The target was a Mor transcription activator domain-containing protein from Idiomarina.

Target sequence: MAIVTNSVWERELIAIVGEAGLLKLEDAWGGTYIHIHVTPQPELVEVIGQGAAQALTDEYGSFDIYIPTKLKRMKRNIAIRRDGKNTGVTLEALAAKYRLSTRRIKDILRETYDYNT

Starting antibody Fv, numbered sequentially along each chain: VH: QVQLVQSGAEVKKPGSSVKVSCKASGGNFRRQALSWVRQAPGQGLEWMGGIIPILGTTNYAQKFQGRVTITADESTSTAYMELSSLRSEDTAVYYCARDVRPYIPDSSYYIPGLDIWGQGTTVTVSS VL: QSALTQPASVSASPGQSITISCTGTSSDVIEYGPVSWYQQHPGKAPKLLIFDASYRASGVSHRFSGSKSGNTASLTISGLQAEDEADYYCSSSRGGLTLVFGTGTKVTVL

In silico complex, binder last:
Amino acid sequence: MAIVTNSVWERELIAIVGEAGLLKLEDAWGGTYIHIHVTPQPELVEVIGQGAAQALTDEYGSFDIYIPTKLKRMKRNIAIRRDGKNTGVTLEALAAKYRLSTRRIKDILRETYDYNT
Amino acid sequence: QVQLVQSGAEVKKPGSSVKVSCKASGGNFRRQALSWVRQAPGQGLEWMGGIIPILGTTNYAQKFQGRVTITADESTSTAYMELSSLRSEDTAVYYCARDVRPYIPDSSYYIPGLDIWGQGTTVTVSS
Amino acid sequence: QSALTQPASVSASPGQSITISCTGTSSDVIEYGPVSWYQQHPGKAPKLLIFDASYRASGVSHRFSGSKSGNTASLTISGLQAEDEADYYCSSSRGGLTLVFGTGTKVTVL
């Protein structure tokens, strides 16, 4: 699955840890800040591997960085659109499954992916 | 580890200027944004201004506009704050401190918090 | 320059919880601003506890928590200990390279 984003921060992260690395960061810490120590920490290495952990540490050691949730939202919205093609699926069923309002489900079914906004 | 080390205490006469240095060690200086904060004896914290060193972009609190100049030298990882036309009420401890988040080019900037502080520089203004 | 308003002092016994409020003169400074909280012991530089309203800085005890609602931000210290006796400052910003501090709160542990 290709990840497309215009977020400056997400592009910076992808350039450092790759798309797979960013998804792993989001699974572990999405929606929070994590502290990047001045040396690669075992917990970070376990999540994204030694090479990506070293690269992230070299660039952002000592800082706290925000881990986005945009890739998870893109994957969720793709799944909603796929499910929405099934015969007999209602907006209410999708809203319940994905824990969103029916208005938000309708908007997602009409939107393109979060590509340029 | 990352440290901010400031220049030593100064005793100054009214009407003169003081220039305080703040040397960063450890970490990636090109990602740092720095603030200067002062504290008069028995008083609270007062933000004076800040700098994004890689851009040279500065901003100053209105109270200090025209009297304060903040600069940085990326080659030495050092920021400077100069306060001119000193008065007795400028007697304070002057701190440098950095933004907890890295500077990211072309993104919206704001200061969510200052996590690393220098040790402080006492400036005494007396006749 | 405007300051954020904090109570001058708060006191409680060890083991109790306290909450320190921080209120701006305009809702766009607190409600939409990146509130941070600092602890300062006498003669020491301030220490960041909470940044961006609710995120605990690295190495800070989970006894410290931050929140905000409307034009008021709050720092809560649970399980109060003797070493928590210090001055506490909030700060926020309307954005960009700018910051304003609160008036400060002295916490006394009885």
């Amino acid at each position: 699955m290709a990840i497309v984003t215009n977020s400056v921060w997400e592009r910076e992260l992808i350039a450092i840890v790759g798309e797979a690395g960013l998804l792993k960061l989001e699974d572990a810490w999405g929606g929070t800040y994590i502290h990047i120590h001045v040396t690669p920490q075992p917990e970070l290495v376990e999540v994204i591997g030694q090479g990506a952990a070293q690269a992230l540490t070299d660039e952002y050691g000592s800082f706290d960085i925000y881990i986005p949730t945009k890739l998870k939202r893109m994957k969720r919205n793709i799944a909603i659109r796929r499910d929405g093609k099934n015969t007999g699926v209602t907006l209410e069923a999708l809203a319940a499954k994905y824990r969103l309002s029916t208005r938000r489900i309708k908007d997602i079914l009409r939107e393109t992916y979060d590509y340029n906004t | 580890q990352v440290q901010l080390v400031q220049s030593g205490a100064e005793v100054k006469k009214p009407g003169s200027s003081v220039k305080v240095s703040c040397k960063a060690s450890g970490g990636n200086f090109r990602r740092q944004a720095l603030s200067w904060v002062r504290q008069a004896p028995g008083q609270g914290l007062e933000w004076m201004g800040g700098i994004i060193p890689i851009l040279g972009t500065t901003n100053y609190a209105q109270k200090f506009q025209g009297r304060v100049t903040i600069t940085a030298d990326e080659s030495t990882s050092t920021a400077y704050m100069e306060l001119s036309s000193l008065r007795s009420e400028d007697t304070a401890v002057y701190y440098c401190a950095r933004d907890v988040r890295p500077y990211i080019p072309d993104s919206s900037y704001y200061i969510p918090g200052l996590d690393i502080w220098g040790q402080g520089t006492t400036v005494t203004v007396s006749s | 320059q405007s300051a954020l308003t904090q109570p001058a002092s708060v006191s409680a016994s060890p083991g109790q919880s306290i909450t320190i409020s921080c209120t701006g003169t305009s809702s766009d400074v607190i409600e939409y601003g990146p509130v941070s909280w600092y602890q300062q012991h006498p003669g020491k530089a301030p220490k960041l506890l909470i940044f961006d309203a609710s995120y605990r800085a690295s190495g800070v005890s989970h006894r410290f928590s931050g929140s905000k609602s409307g034009n008021t931000a709050s720092l809560t210290i649970s399980g109060l200990q003797a070493e928590d006796e210090a001055d506490y400052y909030c700060s926020s910003s309307r954005g960009g390279l700018t910051l304003v501090f609160g008036t400060g709160t002295k916490v006394t542990v009885l």

All structures and effects on binding described here were predicted by computation, not measured.

The first mutant had tryptophan in place of light-chain Asp52, and predicted binding was sharply reduced. The aspartate, in CDR-L2, had hydrogen-bonded to target Tyr33, an interaction that a bulky indole seems ill suited to replace. The mutant could not be placed reliably on the target, so its own contacts were unknown.

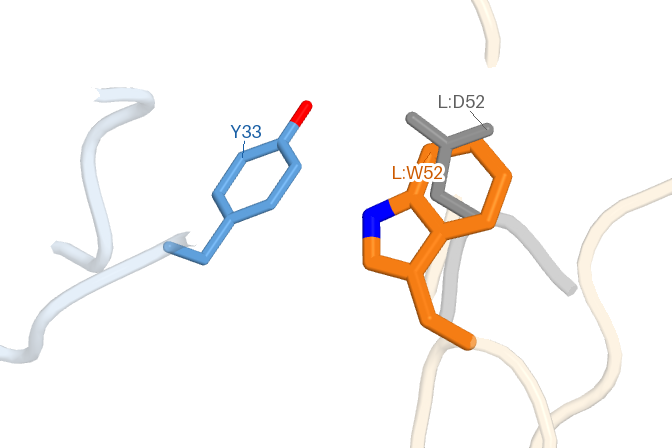
Tryptophan in place of light-chain Asp52 near target Tyr33, with the old side chain gray, the new one orange and the target blue. Dashes in these pictures mark polar contacts in a single prediction; the text counts only contacts that most of the models share.

Valine in place of heavy-chain Arg101 was expected to enhance affinity, and this mutant became the parent. Both residues lay against target Tyr33 from CDR-H3, so the contacts alone did not explain the gain. Arginine had formed no salt bridge, and a compact hydrophobic group may meet the ring without the cost of confining a long, charged side chain.

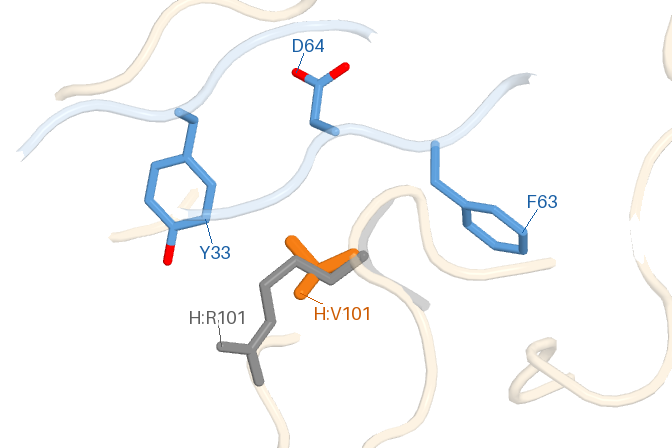
Valine in place of heavy-chain Arg101, with target Tyr33, Phe63 and Asp64.

Lysine in place of heavy-chain Gln32, valine in place of heavy-chain Ile104 and asparagine in place of light-chain Ser58 together scored below the parent. Lysine only grazed target Phe63, where glutamine had packed, and the shorter valine kept target Trp9 but lost Tyr60. Asparagine still met target His35. Thinner coverage of the aromatic residues was a plausible cause.

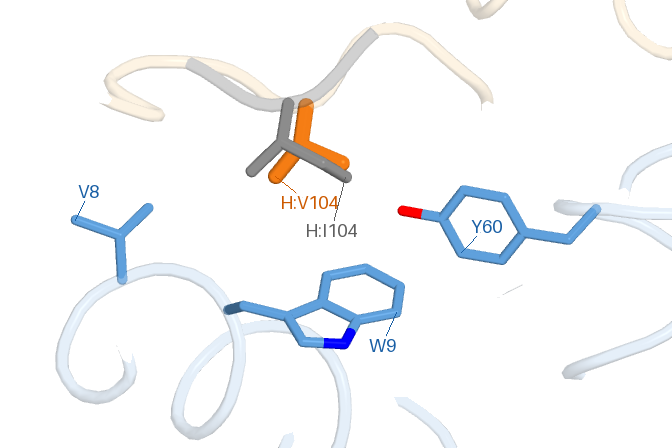
Valine in place of heavy-chain Ile104, with target Val8, Trp9 and Tyr60.

With serine in place of heavy-chain Pro102, predicted binding fell steeply. Proline had nestled against target Tyr60, Phe63 and Ile65. Serine kept the aromatic contacts and added a backbone hydrogen bond to target Asp64, but lost Ile65, while light-chain Ser58 left target His35. The proline ring probably supplied nonpolar surface and loop rigidity that the new bond could not replace.

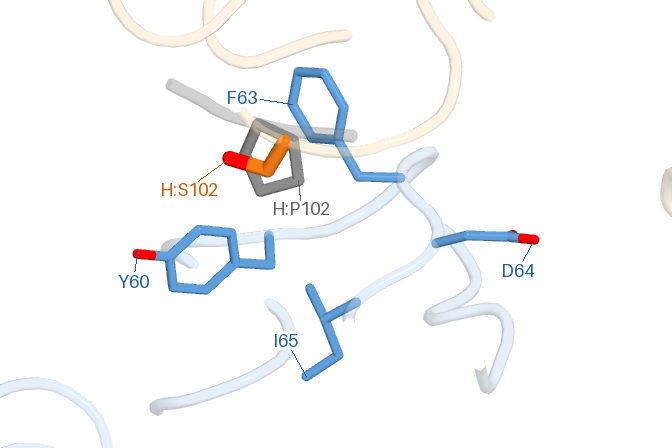
Serine in place of heavy-chain Pro102, with target Tyr60, Phe63, Asp64 and Ile65.

Phenylalanine in place of light-chain Tyr55 left predicted binding essentially unchanged, and the parent was kept. The hydrogen bond to the backbone of target Gly31 disappeared, while the ring still rested on Thr32 and Tyr33. The hydroxyl thus appeared dispensable.

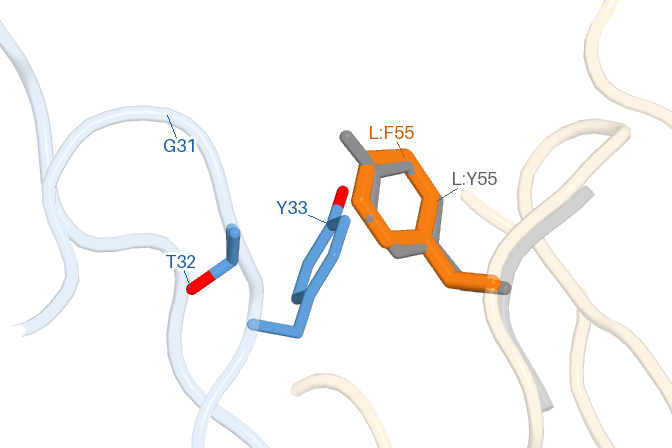
Phenylalanine in place of light-chain Tyr55, with target Gly31, Thr32 and Tyr33.

The next mutant had isoleucine in place of heavy-chain Val101, leucine in place of heavy-chain Ile104, valine in place of heavy-chain Tyr109 and tryptophan in place of light-chain Asp52. The set was expected to reduce affinity. Ile101 stayed on target Tyr33, Leu104 kept Trp9 and traded Tyr60 for Ile65 and Tyr66, and position 109 remained out of contact. Tryptophan was accommodated against Tyr33 this time, but without the hydrogen bond. Heavy-chain Pro105 and Asp106 gained contacts around target residues 7 to 9, apparently too little to offset looser packing by heavy-chain Arg31 and light-chain Phe51.

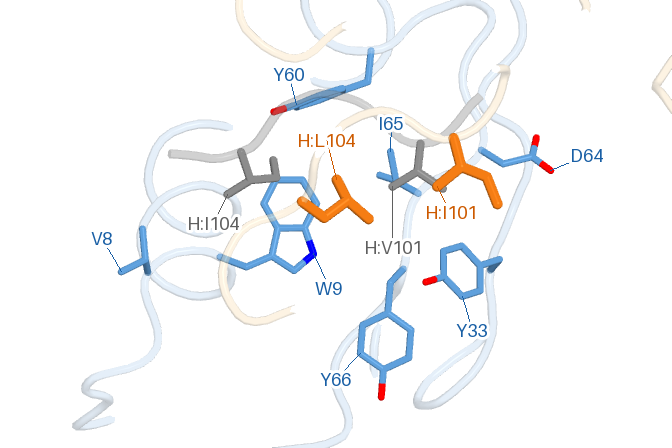
Leucine in place of heavy-chain Ile104 and isoleucine in place of heavy-chain Val101, with target Val8, Trp9, Tyr33, Tyr60, Asp64, Ile65 and Tyr66.

Glycine in place of heavy-chain Asp99, glutamine in place of heavy-chain Val101, valine in place of heavy-chain Pro102 and isoleucine in place of light-chain Tyr55 scored far below the parent. No dependable binding mode emerged. Asp99 had only brushed target Phe63, but the other residues had covered Tyr33 and the Tyr60, Phe63 and Ile65 patch. Disturbing both areas while making CDR-H3 more flexible may have been too much.

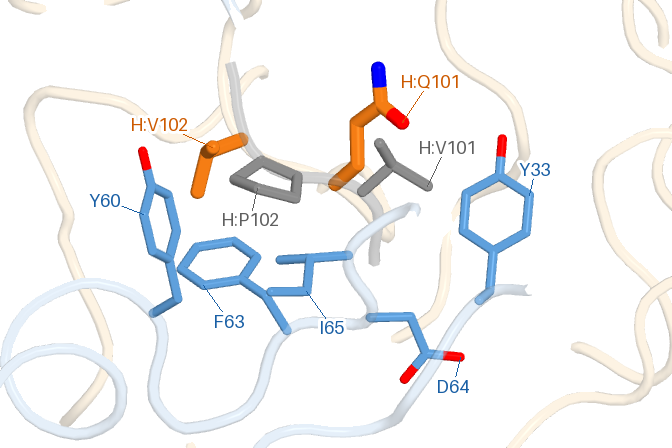
Glutamine in place of heavy-chain Val101 and valine in place of heavy-chain Pro102, laid onto the parent's pose, with target Tyr33, Tyr60, Phe63, Asp64 and Ile65.

Another mutant combined aspartate in place of heavy-chain Gln32, glycine in place of heavy-chain Ile104, valine in place of heavy-chain Ile111 and threonine in place of light-chain Tyr55. It was expected to hurt considerably. Glycine gave up target Trp9 and Tyr60, aspartate hardly reached Phe63, and threonine retained Tyr33 but not Gly31 or Thr32. Position 111 stayed marginal. The antibody shifted and heavy-chain Val2 left target Ser62, probably because so much packing surface had been removed.

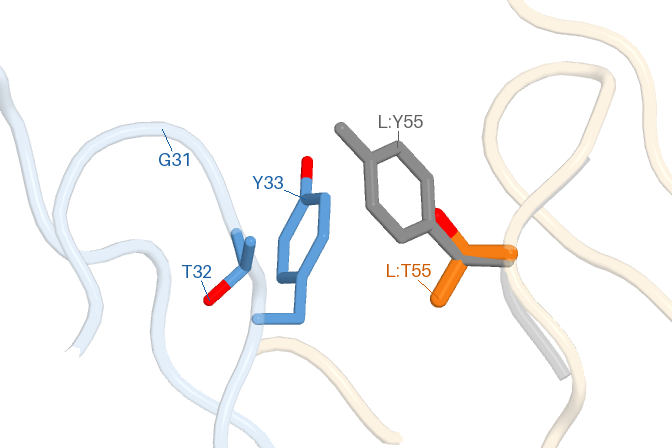
Threonine in place of light-chain Tyr55, with target Gly31, Thr32 and Tyr33.

Alanine in place of heavy-chain Gln32, lysine in place of heavy-chain Ile54, histidine in place of heavy-chain Pro112 and phenylalanine in place of light-chain Tyr55 improved predicted binding. All were carried into the new parent. Alanine had little contact with target Phe63, Lys54 made no lasting contact, and His112 just reached target Ile3 and Tyr33. Phe55, neutral on its own earlier, again kept Thr32 and Tyr33 without the Gly31 bond. Heavy-chain Arg98 gained packing on target Ser62, but these modest changes gave no clear explanation.

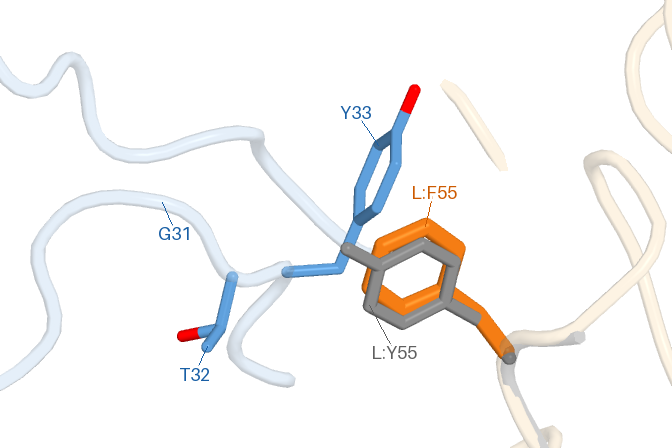
Phenylalanine in place of light-chain Tyr55, with target Gly31, Thr32 and Tyr33.

Arginine in place of heavy-chain Val101, aspartate in place of heavy-chain Ser107, serine in place of heavy-chain Tyr110 and histidine in place of light-chain Phe55 were expected to reduce affinity greatly. Arginine only skimmed target Tyr33, Phe63 and Asp64, serine lost the tyrosine's contact with Ile3, and histidine held Tyr33 but not Thr32. Position 107 stayed clear of the target. The result agreed with the earlier preference for valine at 101, though the other mutations may have contributed.

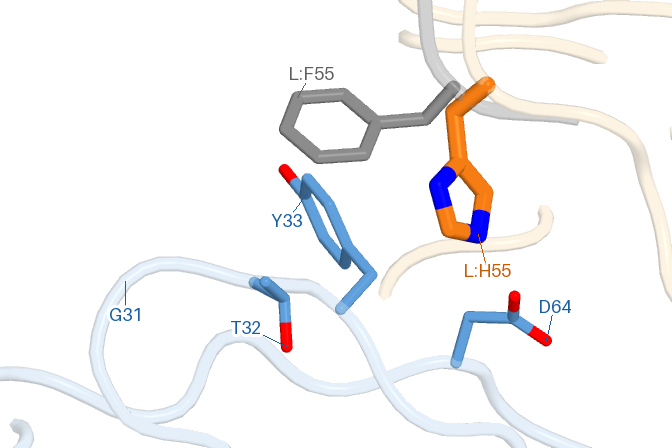
Histidine in place of light-chain Phe55, with target Gly31, Thr32, Tyr33 and Asp64.

A mutant with isoleucine in place of heavy-chain Gly26, isoleucine in place of heavy-chain Arg98, aspartate in place of heavy-chain Tyr110 and asparagine in place of light-chain Ser58 scored level with the parent and was not kept. Arg98's hydrogen bonds to target Ser62 vanished, as did Tyr110's contact with target Ile3 and the salt bridge from heavy-chain Arg30 to target Glu59. Asn58 stayed on target His35. A new backbone hydrogen bond from heavy-chain Gly27 to Ser62, and light contact from Ile26, may have compensated, or the lost interactions may have been worth little.

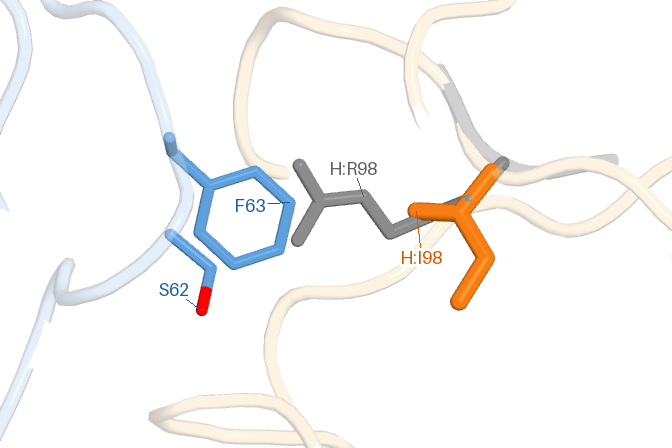
Isoleucine in place of heavy-chain Arg98, with target Ser62 and Phe63.

Histidine in place of heavy-chain Arg31, valine in place of heavy-chain Ala32 and isoleucine in place of heavy-chain Pro105 were expected to help, and this mutant became the parent. In CDR-H1, histidine gave up salt bridges to target Glu12 and Glu59 and a hydrogen bond to Tyr60. It bonded instead to the side chain and backbone of Glu59 and still lay against Tyr60 and Phe63. Valine restored packing on Phe63. Whereas proline had scarcely reached target Val8, Ile105 settled against Trp9, Ile65 and Tyr66. Heavy-chain Val101 also gained target Asp64, and Pro102 gained Trp9. Fuller hydrophobic packing was a likely reason, though no mutation was tested alone.

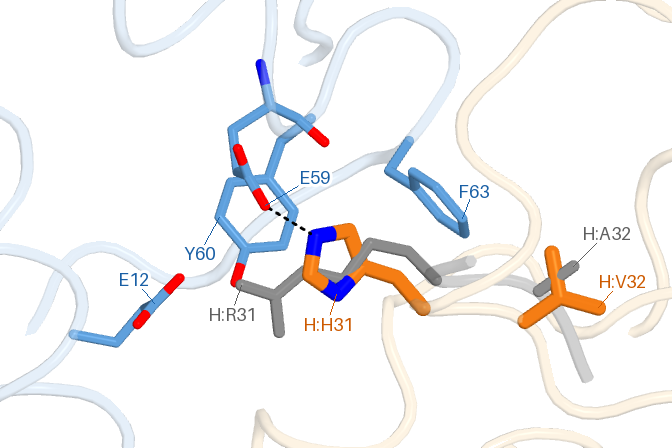
Histidine in place of heavy-chain Arg31 and valine in place of heavy-chain Ala32, with target Glu12, Glu59, Tyr60 and Phe63.

With arginine in place of heavy-chain His31, serine in place of heavy-chain Val32, alanine in place of heavy-chain Ile105 and serine in place of light-chain Gly33, predicted binding was reduced. The salt bridges returned, but Ser32 barely met target Phe63, alanine abandoned Trp9, Ile65 and Tyr66, and the added contacts of heavy-chain Val101 and Pro102 disappeared. Light-chain position 33 stayed outside the interface. Charge pairing apparently could not make up for the lost packing.

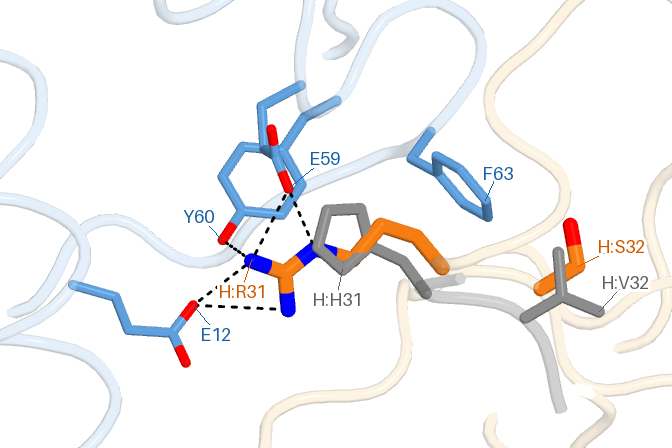
Arginine in place of heavy-chain His31 and serine in place of heavy-chain Val32, with target Glu12, Glu59, Tyr60 and Phe63.

Aspartate in place of heavy-chain Ile104 scored far below the parent. Isoleucine had covered target Val8 and Trp9, whereas aspartate brought a negative charge close to Glu12. The antibody moved, and heavy-chain His31 lost its bond to the target Glu59 backbone while Val32 left Phe63. Repulsion and lost hydrophobic contact probably both contributed.

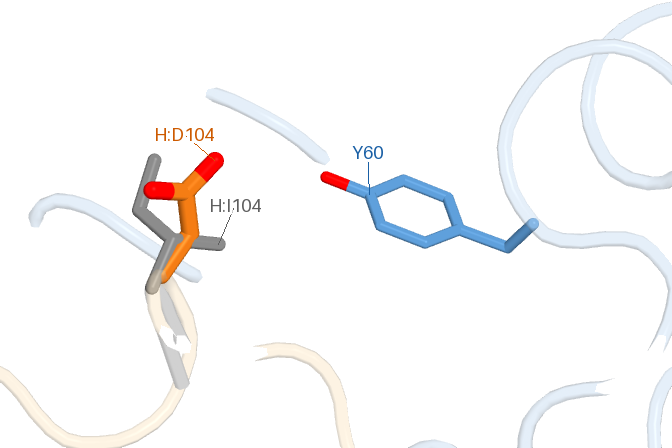
Aspartate in place of heavy-chain Ile104, with the parent laid onto the new pose and target Tyr60 drawn.

Threonine in place of heavy-chain Val100, threonine in place of heavy-chain Pro102, proline in place of heavy-chain Ile105 and tyrosine in place of light-chain Phe55 were expected to weaken affinity severely. Both threonines added hydrogen bonds to target Asp64, but Thr102 lost Trp9 and Ile65, and Pro105 packed only on Val8. Tyr55 kept the phenylalanine's contacts. Heavy-chain His31, Val32 and Val101 also lost interactions. As with serine at 102, extra hydrogen bonding seemed a poor exchange for nonpolar contact.

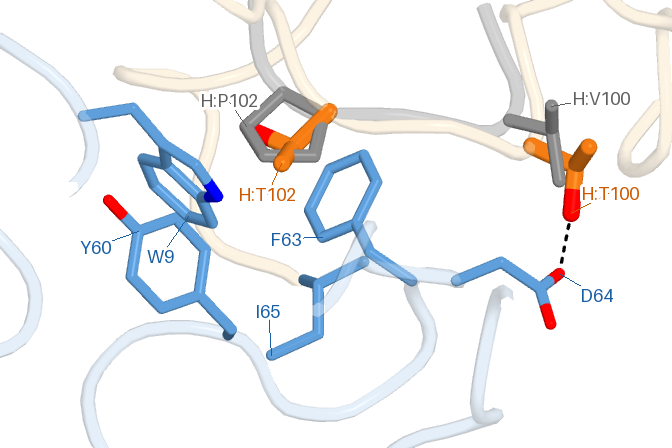
Threonine in place of both heavy-chain Pro102 and Val100, with target Trp9, Tyr60, Phe63, Asp64 and Ile65.

Asparagine in place of heavy-chain Gly27, leucine in place of heavy-chain Val101 and methionine in place of light-chain Phe55 lowered predicted binding. Position 27 remained at the margin near target Ser62, and leucine preserved contact with Tyr33 and Asp64. Methionine lost target Thr32, however, while heavy-chain Pro102 slipped off Trp9 and Ile105 off Tyr66. Hydrophobicity alone seemed insufficient without the matching shape.

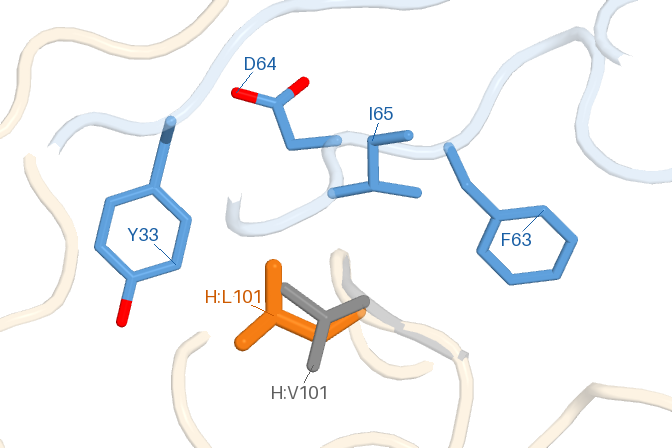
Leucine in place of heavy-chain Val101, with target Tyr33, Phe63, Asp64 and Ile65.

The best design was therefore the parent carrying heavy-chain His31, Val32, Lys54, Val101, Ile105 and His112 with light-chain Phe55. It scored far above the starting antibody, and its interface was predicted with confidence.

Final sequence: VH: QVQLVQSGAEVKKPGSSVKVSCKASGGNFRHVALSWVRQAPGQGLEWMGGIIPKLGTTNYAQKFQGRVTITADESTSTAYMELSSLRSEDTAVYYCARDVVPYIIDSSYYIHGLDIWGQGTTVTVSS VL: QSALTQPASVSASPGQSITISCTGTSSDVIEYGPVSWYQQHPGKAPKLLIFDASFRASGVSHRFSGSKSGNTASLTISGLQAEDEADYYCSSSRGGLTLVFGTGTKVTVL

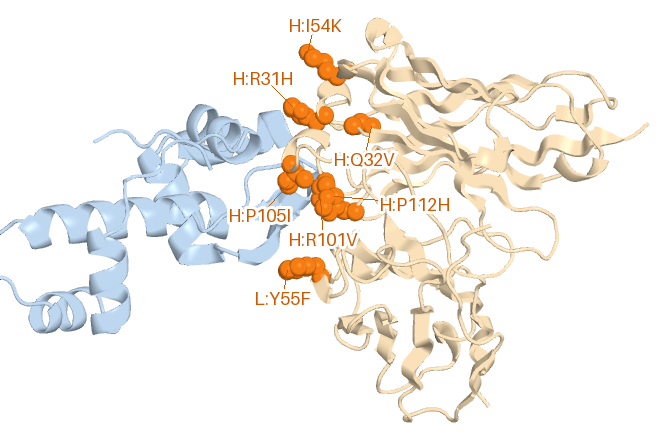
The final complex, with the target pale blue, the antibody pale orange and side chains that differ from the start as orange spheres.

Overall, the predictions favored close nonpolar packing on two areas of the target. The patch formed by Val8, Trp9, Tyr60, Phe63, Ile65 and Tyr66 was best served by heavy-chain Pro102 and branched hydrophobic residues at 32, 104 and 105, although the evidence for 32 and 105 came from combined mutations. Around target Thr32 and Tyr33, they favored a compact valine at heavy-chain 101, phenylalanine or tyrosine at light-chain 55, and the hydrogen-bonding aspartate at light-chain 52.

Among polar contacts, the best design kept the backbone bond from heavy-chain Val100 to target Asp64 and used heavy-chain Asn28, Arg30 and His31 to engage target Glu59. The Arg31 salt bridges, the Arg98 hydrogen bonds and the Tyr55 hydroxyl all appeared replaceable. The predictions argued against negative charge at heavy-chain 104 near target Glu12, tryptophan at light-chain 52, arginine at heavy-chain 101, and giving up Pro102 or other hydrophobic packing for small polar side chains.